Antibody substitutions against an Exiguobacterium DUF4440 protein

The target is a DUF4440 domain-containing protein from Exiguobacterium: METINLKQLSDERAALQVKGDLDAMRGIMHDEFRYVDSSGRQFDKETFLDQFVDPASVQWITQETVTFDETVAGEIALVQLLLEERFILGTNAYEGRFWVLHVYVKQEDTWLWQGGQSTMIHEV

The starting Fv (chains H: and L:, each numbered sequentially; target residues carry no prefix): VH: EVQLVESGGGLVQPGGSLKLSCAASGFRRLAFILHWVRQASGKGLEWVGRILYGENSDATAYAASMRGRLTISRDDSKNTAFLQMNSLKSDDTAMYYCVINVSFSLKQWGQGTLVTVSS VL: DIVMTQSPLSLSVTPGEPASISCRSSQSLLASRGNNLVEWYLQKPGQSPQPLIYLHYNRYSGVPDRFSGSGSGTDFTLKIIRVEAEDAGTYYCMQSLEDPNTFGQGTRLEIK

Structure prediction before any mutation:
Amino acid sequence: METINLKQLSDERAALQVKGDLDAMRGIMHDEFRYVDSSGRQFDKETFLDQFVDPASVQWITQETVTFDETVAGEIALVQLLLEERFILGTNAYEGRFWVLHVYVKQEDTWLWQGGQSTMIHEV
Amino acid sequence: EVQLVESGGGLVQPGGSLKLSCAASGFRRLAFILHWVRQASGKGLEWVGRILYGENSDATAYAASMRGRLTISRDDSKNTAFLQMNSLKSDDTAMYYCVINVSFSLKQWGQGTLVTVSS
Amino acid sequence: DIVMTQSPLSLSVTPGEPASISCRSSQSLLASRGNNLVEWYLQKPGQSPQPLIYLHYNRYSGVPDRFSGSGSGTDFTLKIIRVEAEDAGTYYCMQSLEDPNTFGQGTRLEIK
């Protein structure tokens, strides 16, 4: 059994999102993926890909992991991140920090991103 | 706390020039996009232009009414943006504001600097 | 350029009553993946505009929850569920979809 570094997988997830690599991102996501964004909107796998990964929907500049904490319980892992994100939407640039909780599940010998939720930090 | 302070306004004759400054404080760096907006006395708001920080060069855009008479620039070492205005006309008389998004839920306007163009 | 048209241009409201301001754009403000790029501002006499709403329905930090935005495509509404004296001023909508950003002509809200 090969041990997977969840920090490395989380960093790859962020890089795929910034690159807008839909196929690669889809490959690391569970088919029953669920996400809630910082505005309280709910997404499944395809709507998340469409709105947060597809370059036609969002132009990511950076997504940096400031802190990373994990808890592994058998075939489920909780990952808490502090993310710094920069992106352009329309004529405005946005920069924000988010507390993020992600869930990963192990299926056979592969960890997949199962979902998560983001909370915006409202201070500068 | 986050603040934007405009300066450089004043009285100028038609055909003259002014350079407005927008100094930011309480930021780690100037925002990736900064806009200039103006408002003539008793009138509505009018977008003047913006600057987008680019990896190789800054990209700018300007309102058609100001085309060819403006240059927006920035100096990140001073956390300051500039609006160079040339060939000023009387209908350029207005309060000039700089505007940035500080974060996703925080937009900051400066207090404005008054430009008066009169013969 | 995208034209933003507000109605009414003037509104007089008794404290505690609701107020509603409409903004219509000359073309859809829907970005390619679901965001309507509309913002709302309040400008009190002698002050710079105060941000209220971004992405058509989100409140900026510090904005009271009596303010709400709604709408889609070309039709947008700002609502105040219980108007207070401090809400008096001129309200503007703005589109942030493309250059030049354009504002509505303003709606003056007076408190009776």
């Amino acid at each position: 059994m090969e041990t997977i570094n969840l920090k490395q997988l989380s960093d790859e997830r962020a890089a795929l999102q910034v690159k807008g690599d839909l196929d690669a991102m889809r490959g690391i996501m569970h088919d029953e993926f669920r996400y809630v964004d910082s505005s309280g909107r709910q997404f499944d796998k395809e709507t998340f890909l469409d709105q947060f990964v597809d370059p036609a929907s969002v132009q990511w500049i950076t997504q940096e992991t400031v802190t990373f904490d994990e808890t592994v319980a058998g075939e489920i892992a909780l990952v808490q991140l502090l993310l710094e994100e920069r992106f352009i939407l329309g004529t405005n640039a946005y920069e924000g920090r988010f507390w993020v909780l992600h869930v990963y599940v192990k299926q056979e010998d592969t960890w997949l991103w199962q979902g998560g939720q983001s909370t915006m930090i409202h201070e500068v | 706390e986050v603040q934007l302070v405009e300066s450089g306004g004043g009285l100028v004759q038609p055909g003259g020039s002014l350079k407005l400054s927008c100094a930011a404080s309480g930021f780690r760096r100037l925002a990736f996009i900064l806009h200039w907006v103006r408002q003539a006395s008793g009138k509505g708001l009018e977008w003047v232009g913006r600057i987008l920080y680019g990896e190789n060069s800054d990209a700018t855009a300007y309102a058609a009414s100001m085309r060819g008479r403006l240059t927006i620039s920035r100096d990140d070492s001073k956390n300051t943006a500039f609006l160079q205005m040339n060939s000023l006309k009387s209908d350029d008389t207005a309060m000039y504001y700089c505007v940035i998004n500080v974060s996703f839920s925080l937009k900051q306007w400066g207090q404005g600097t008054l430009v008066t163009v009169s013969s | 350029d995208i034209v933003m048209t507000q109605s009414p241009l003037s509104l007089s409201v008794t404290p505690g009553e609701p107020a509603s301001i409409s903004c219509r754009s000359s073309q859809s403000l829907l970005a390619s993946r679901g965001n309507n790029l509309v913002e709302w501002y309040l400008q009190k006499p002698g002050q710079s505009p105060q941000p209220l709403i971004y992405l058509h329905y989100n409140r900026y930090s510090g904005v009271p929850d009596r303010f709400s935005g709604s709408g889609s495509g070309t039709d947008f509404t700002l609502k105040i569920i219980r108007v207070e004296a401090e809400d008096a001023g001129t309200y503007y909508c703005m589109q942030s979809l493309e250059d030049p950003n354009t504002f509505g002509q303003g709606t003056r809200l007076e408190i009776k």

All structures and binding changes here are computed predictions, not laboratory measurements.

1. The first round tries H:S105→L/H:L106→R/L:R33→H. Neither heavy-chain residue has a steady target contact, while the L:R33 backbone hydrogen-bonds to Q51. Predicted binding is essentially unchanged, so the start remains the running best. H:L105 meets M120 and H122, L:H33 keeps the bond and leans on Q51, and L:S32 gains bonds to Q51 and S57. The extra contacts bring no evident benefit.

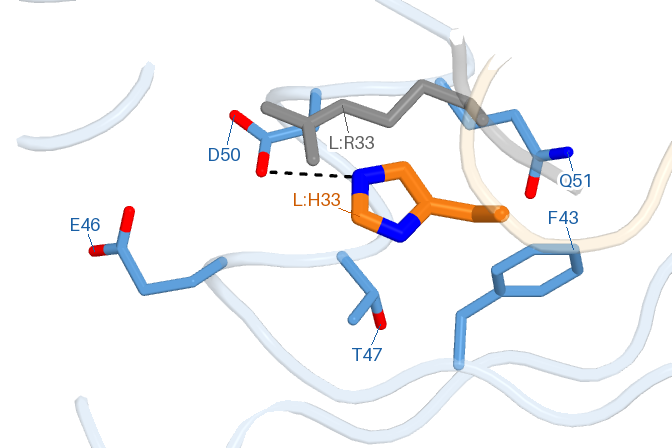
L:R33→H near target F43, E46, T47, D50 and Q51, with the old binder overlaid on the new pose (old side chain gray, new orange, target blue). These views use one predicted model apiece and draw its polar contacts as dashes; the text goes by what most predictions agree on, which may be fewer bonds.

2. H:L52→F/L:L37→G replaces leucines resting against I88 and L89, respectively. The pair is expected to hurt and is dropped. The complex cannot be placed reliably, so there are no new contacts to interpret. Glycine may leave L89 uncovered, or phenylalanine may crowd I88.

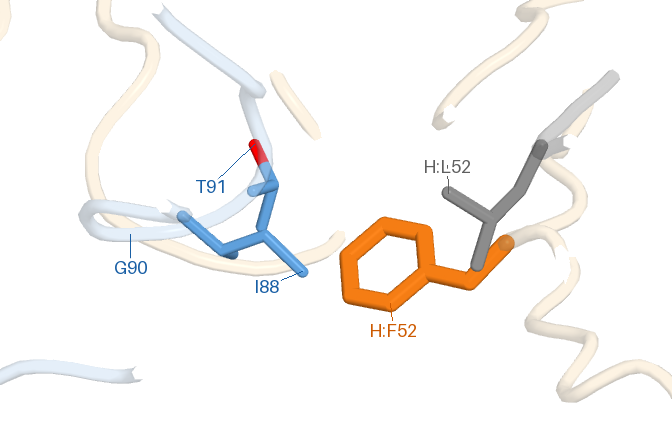
H:L52→F beside target I88, G90 and T91.

3. In H:F32→L/L:N35→F, the original phenylalanine touches I61, I88 and A93, and the asparagine hydrogen-bonds to R41. The result is a predicted gain and becomes the running best. H:L32 retains I61 and A93, L:F35 trades the hydrogen bond for packing against L89, and L:R33 reaches W60. Covering the hydrophobic L89 with a ring plausibly helps, though neither substitution is tested alone.

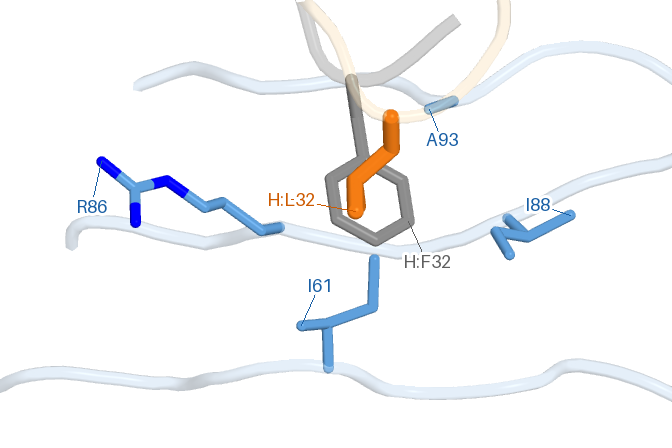
H:F32→L among target I61, R86, I88 and A93.

4. Next comes H:N101→P/L:L55→I. The asparagine grazes N92, A93 and Y94, and the leucine lies against Y94. The predicted effect is neutral, and neither is kept. Proline still brushes N92 and A93, and isoleucine preserves the Y94 contact, so the local fit probably changes little.

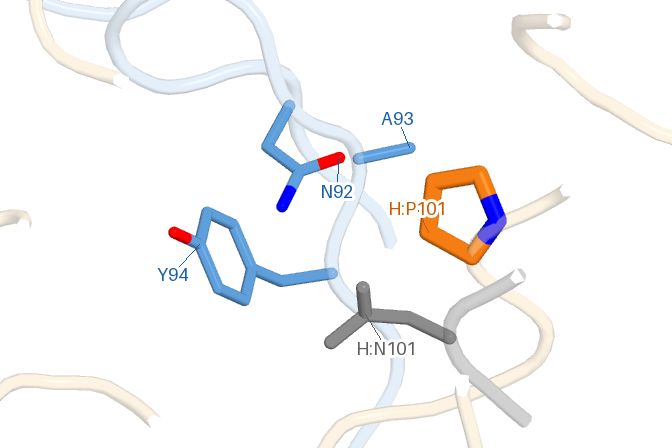
H:N101→P alongside target N92, A93 and Y94.

5. L:R33→N/L:S96→A/L:E98→Q alters CDR-L1 and CDR-L3. Besides its Q51 bond, the arginine now contacts F52, W60 and F87 and forms a salt bridge with E85. The serine backbone bonds twice to T91, which the glutamate only skims. Predicted affinity is about level, and the running best stands. L:N33 merely rests on Q51, while alanine keeps both T91 bonds. A new salt bridge from H:R28 to E84 may compensate, or the L:R33 contacts may be worth little.

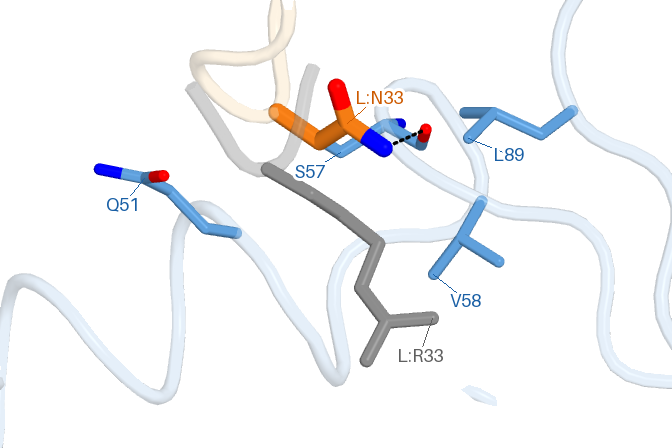
L:R33→N with target Q51, S57, V58 and L89, the old binder superposed on the new pose.

6. Before H:S105→V/L:L37→A/L:L97→F, H:S105 grazes E123, L:L37 sits against L89, and L:L97 brushes G90 and T91. The set is predicted to diminish binding and is discarded. Valine meets H122, E123 and V124, and phenylalanine stays peripheral, but alanine no longer reaches L89. As in round 2, shortening L:L37 is a reasonable suspect.

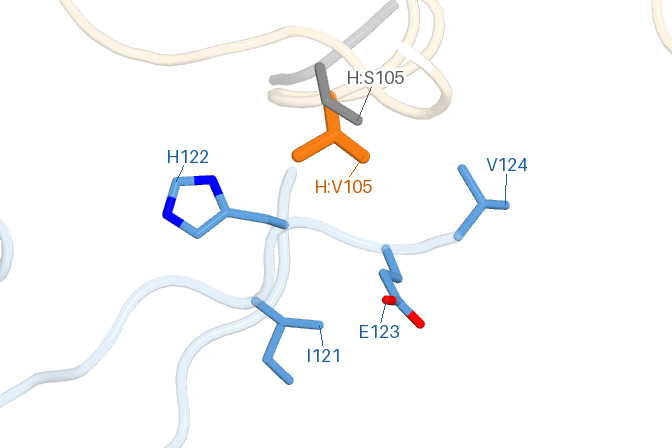
H:S105→V near target I121, H122, E123 and V124.

7. This round makes H:H35→T/H:F104→K/L:Y54→S. The histidine bonds to T91 and N92, and the framework tyrosine touches M120. The phenylalanine nestles among F87, Y94, E95, G96, F98 and M120, pairing backbones with E95. Predicted affinity is lower, so the running best holds. Threonine loses contact, lysine touches only E95, and serine just grazes Y94. A charged lysine probably suits this largely hydrophobic patch poorly, although all three positions give something up.

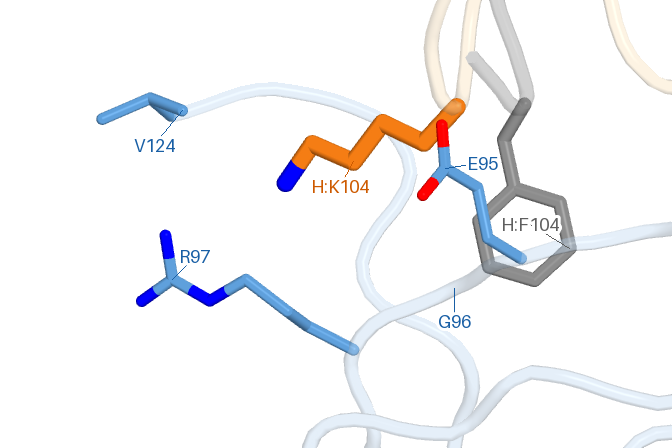
H:F104→K with target E95, G96, R97 and V124, the old binder overlaid on the new pose.

8. H:R29→K/L:R33→S/L:L97→V replaces two arginines and a leucine at the edge of G90 and T91. H:R29 pairs with E95 but lies near the like-charged R86, while L:R33 engages Q51, F52, W60, E85 and F87. A large predicted gain makes this the running best. L:S33 tucks against S57 and bonds to R41 through its backbone, H:K29 loses the salt bridge but remains near R86, and L:V97 stays marginal. In CDR-H3, H:N101 gains Y94 and H:S105 gains M120 and H122, while H:F104 sheds some packing. The small serine may let the loops settle differently, but its share is uncertain, and round 5 removed the same arginine without net benefit.

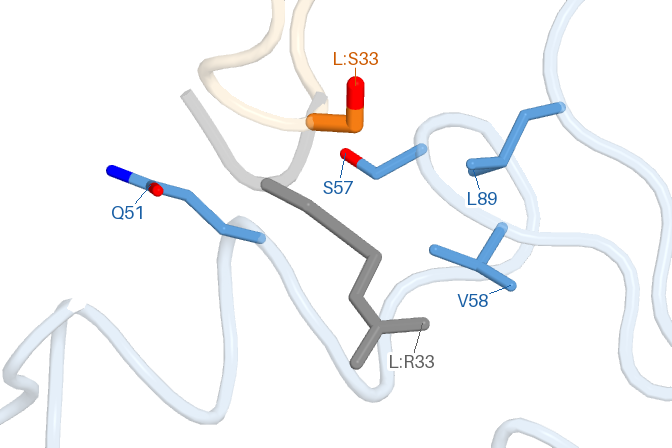
L:R33→S with target Q51, S57, V58 and L89, the old binder superposed on the new pose.

9. L:A31→Y/L:S32→G changes neighbors in CDR-L1. The alanine has no stable contact, whereas the serine hydrogen-bonds to A56 and S57. The predicted effect is negative, and both are left behind. Tyrosine covers L89 and G90 and bonds to the G90 backbone, but glycine retains only a backbone bond to S57. Losing the serine hydroxyl and loosening the loop may outweigh the added packing.

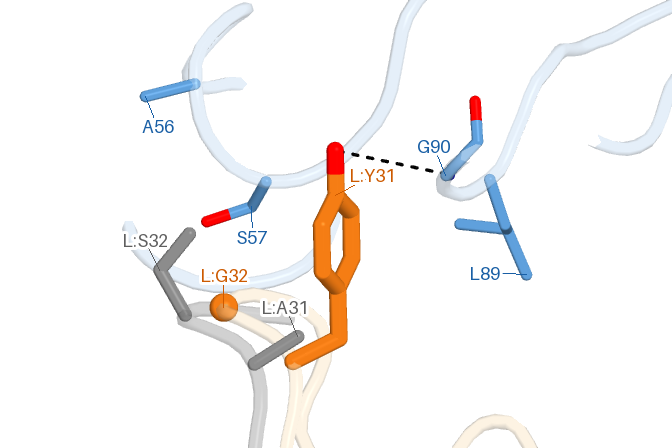
L:S32→G and L:A31→Y beside target A56, S57, L89 and G90.

10. H:L52→R/L:S32→G/L:N101→L changes the same serine, along with a leucine now grazing I88 and an asparagine bonded to T91. This gives a predicted loss and is not adopted. Arginine lies against I88, glycine again keeps just its backbone bond, and leucine touches T91 without bonding. The missing side-chain hydrogen bonds are a likely cost.

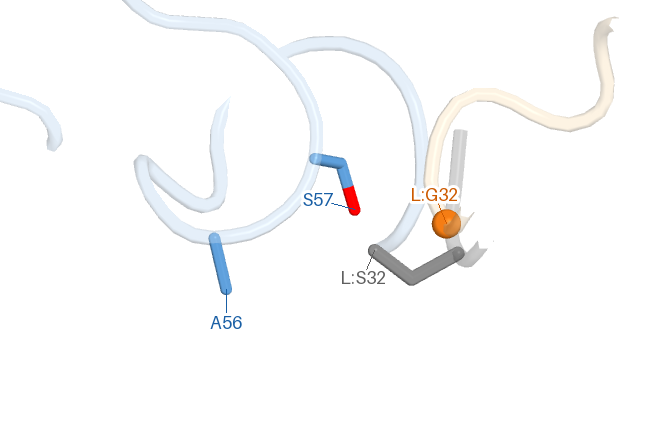
L:S32→G next to target A56 and S57.

11. Going into H:F104→P/L:E39→D/L:S96→P, the phenylalanine contacts F87, Y94 and M120, the glutamate bonds to N92, and the serine backbone holds T91. Predicted affinity is far lower, and the running best is retained. The N92 and T91 bonds survive, and L:P96 adds contact with N92. H:P104 touches Y94, E95, G96 and M120 but not F87, while H:N101 loses Y94 and H:S105 loses M120 and H122. Removing the aromatic ring, or constraining two loops with proline, may unseat CDR-H3.

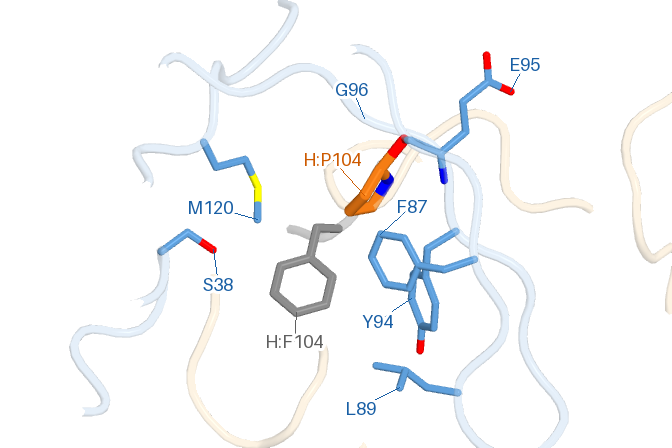
H:F104→P amid target S38, F87, L89, Y94, E95, G96 and M120.

12. L:S32→V/L:S96→H replaces the serine bonded to A56 and S57 and the one bonded to T91. The combination is expected to hurt and is set aside. Histidine keeps the T91 bonds and adds others to L89 and N92, while valine touches A56 and S57 without any. Loss of the L:S32 hydroxyl again fits, though histidine's bulk could also contribute.

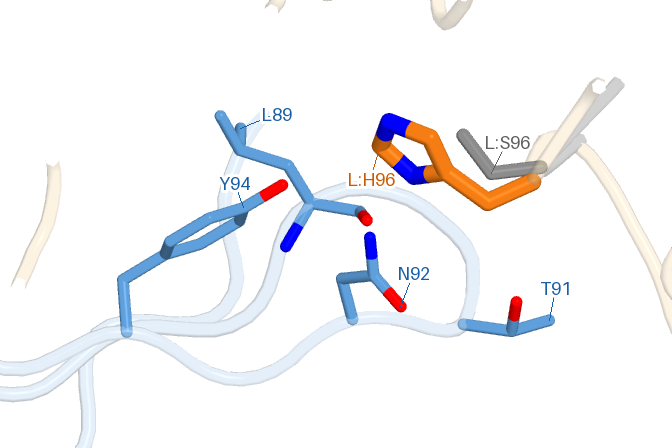
L:S96→H near target L89, T91, N92 and Y94.

13. In H:S105→D/L:D99→K, the outgoing serine contacts M120 and bonds to H122, and the outgoing aspartate skims T91. The pair is predicted to boost binding and joins the running best. H:D105 keeps both contacts and adds packing against H122, while L:K99 lies against T91. H:N101 gains bonds to N92 and A93, and H:S103 meets E123, although H:H35 releases T91 and L:E39 loses its N92 bond. A carboxylate plausibly suits H122, but either substitution could be responsible.

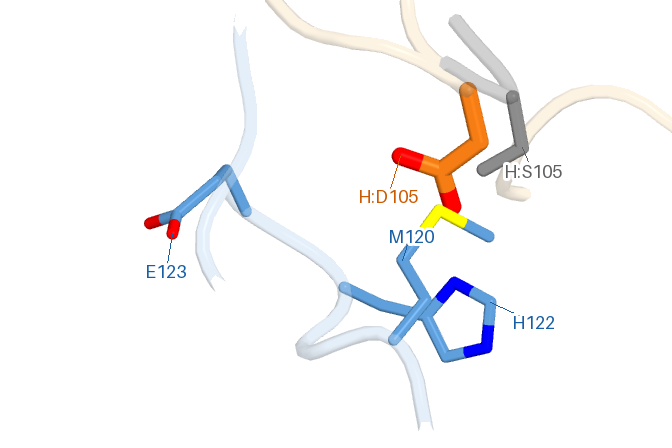
H:S105→D beside target M120, H122 and E123.

14. L:F35→G/L:S61→Q/L:S96→N alters a ring resting on R41 and L89, a serine grazing E123, and the serine holding T91. The predicted loss is large, and none is kept. Glutamine bonds to the E123 backbone and asparagine adds a bond to Y94, but glycine scarcely reaches R41. L:S32 also loses its A56 bond, and CDR-H3 gives up its A93 bond and F98 packing. Removing the ring is a likely cause, consistent with round 3, though crowding at L:96 remains possible.

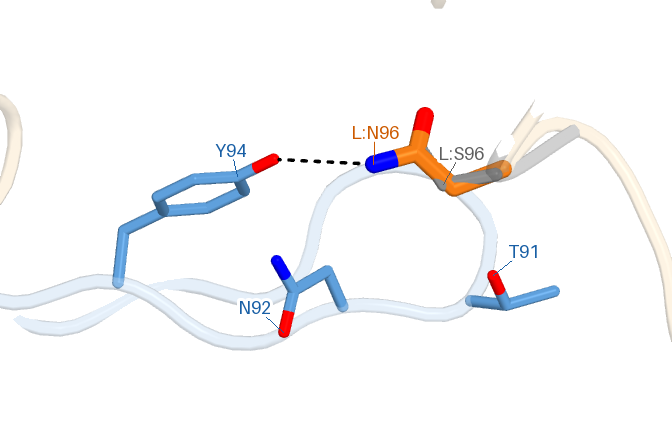
L:S96→N with target T91, N92 and Y94.

The best design overall comes from round 13 and carries H:R29→K/H:F32→L/H:S105→D/L:R33→S/L:N35→F/L:L97→V/L:D99→K. Its interface is confidently modelled, and its predicted affinity is far higher than the start's.

Final sequence: VH: EVQLVESGGGLVQPGGSLKLSCAASGFRKLALILHWVRQASGKGLEWVGRILYGENSDATAYAASMRGRLTISRDDSKNTAFLQMNSLKSDDTAMYYCVINVSFDLKQWGQGTLVTVSS VL: DIVMTQSPLSLSVTPGEPASISCRSSQSLLASSGFNLVEWYLQKPGQSPQPLIYLHYNRYSGVPDRFSGSGSGTDFTLKIIRVEAEDAGTYYCMQSVEKPNTFGQGTRLEIK

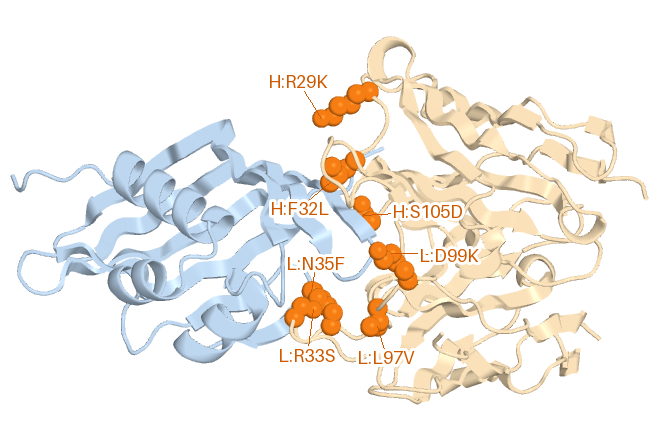
The whole final complex, target pale blue and binder pale orange, with side chains that differ from the start as orange spheres.

The predictions favor a binder that combines hydrophobic packing and hydrogen bonds along the target's F87–E95 segment. That means an aromatic H:104 against F87, Y94, F98 and M120, substantial hydrophobic side chains at L:35 and L:37 over L89, and leucine at H:32 against I61 and A93. Around T91 and N92, they favor polar partners at H:35 and L:101 and a small L:96 that bonds through its backbone. On the flanks, they favor serines at L:32 and L:33 beside S57, and a short polar or acidic H:105 beside H122. Because the substitutions came in groups, these assignments are inferences. The changes to avoid are shrinking the residues over L89, removing the L:S32 hydroxyl, and putting lysine or proline at H:104, even when new contacts appear elsewhere.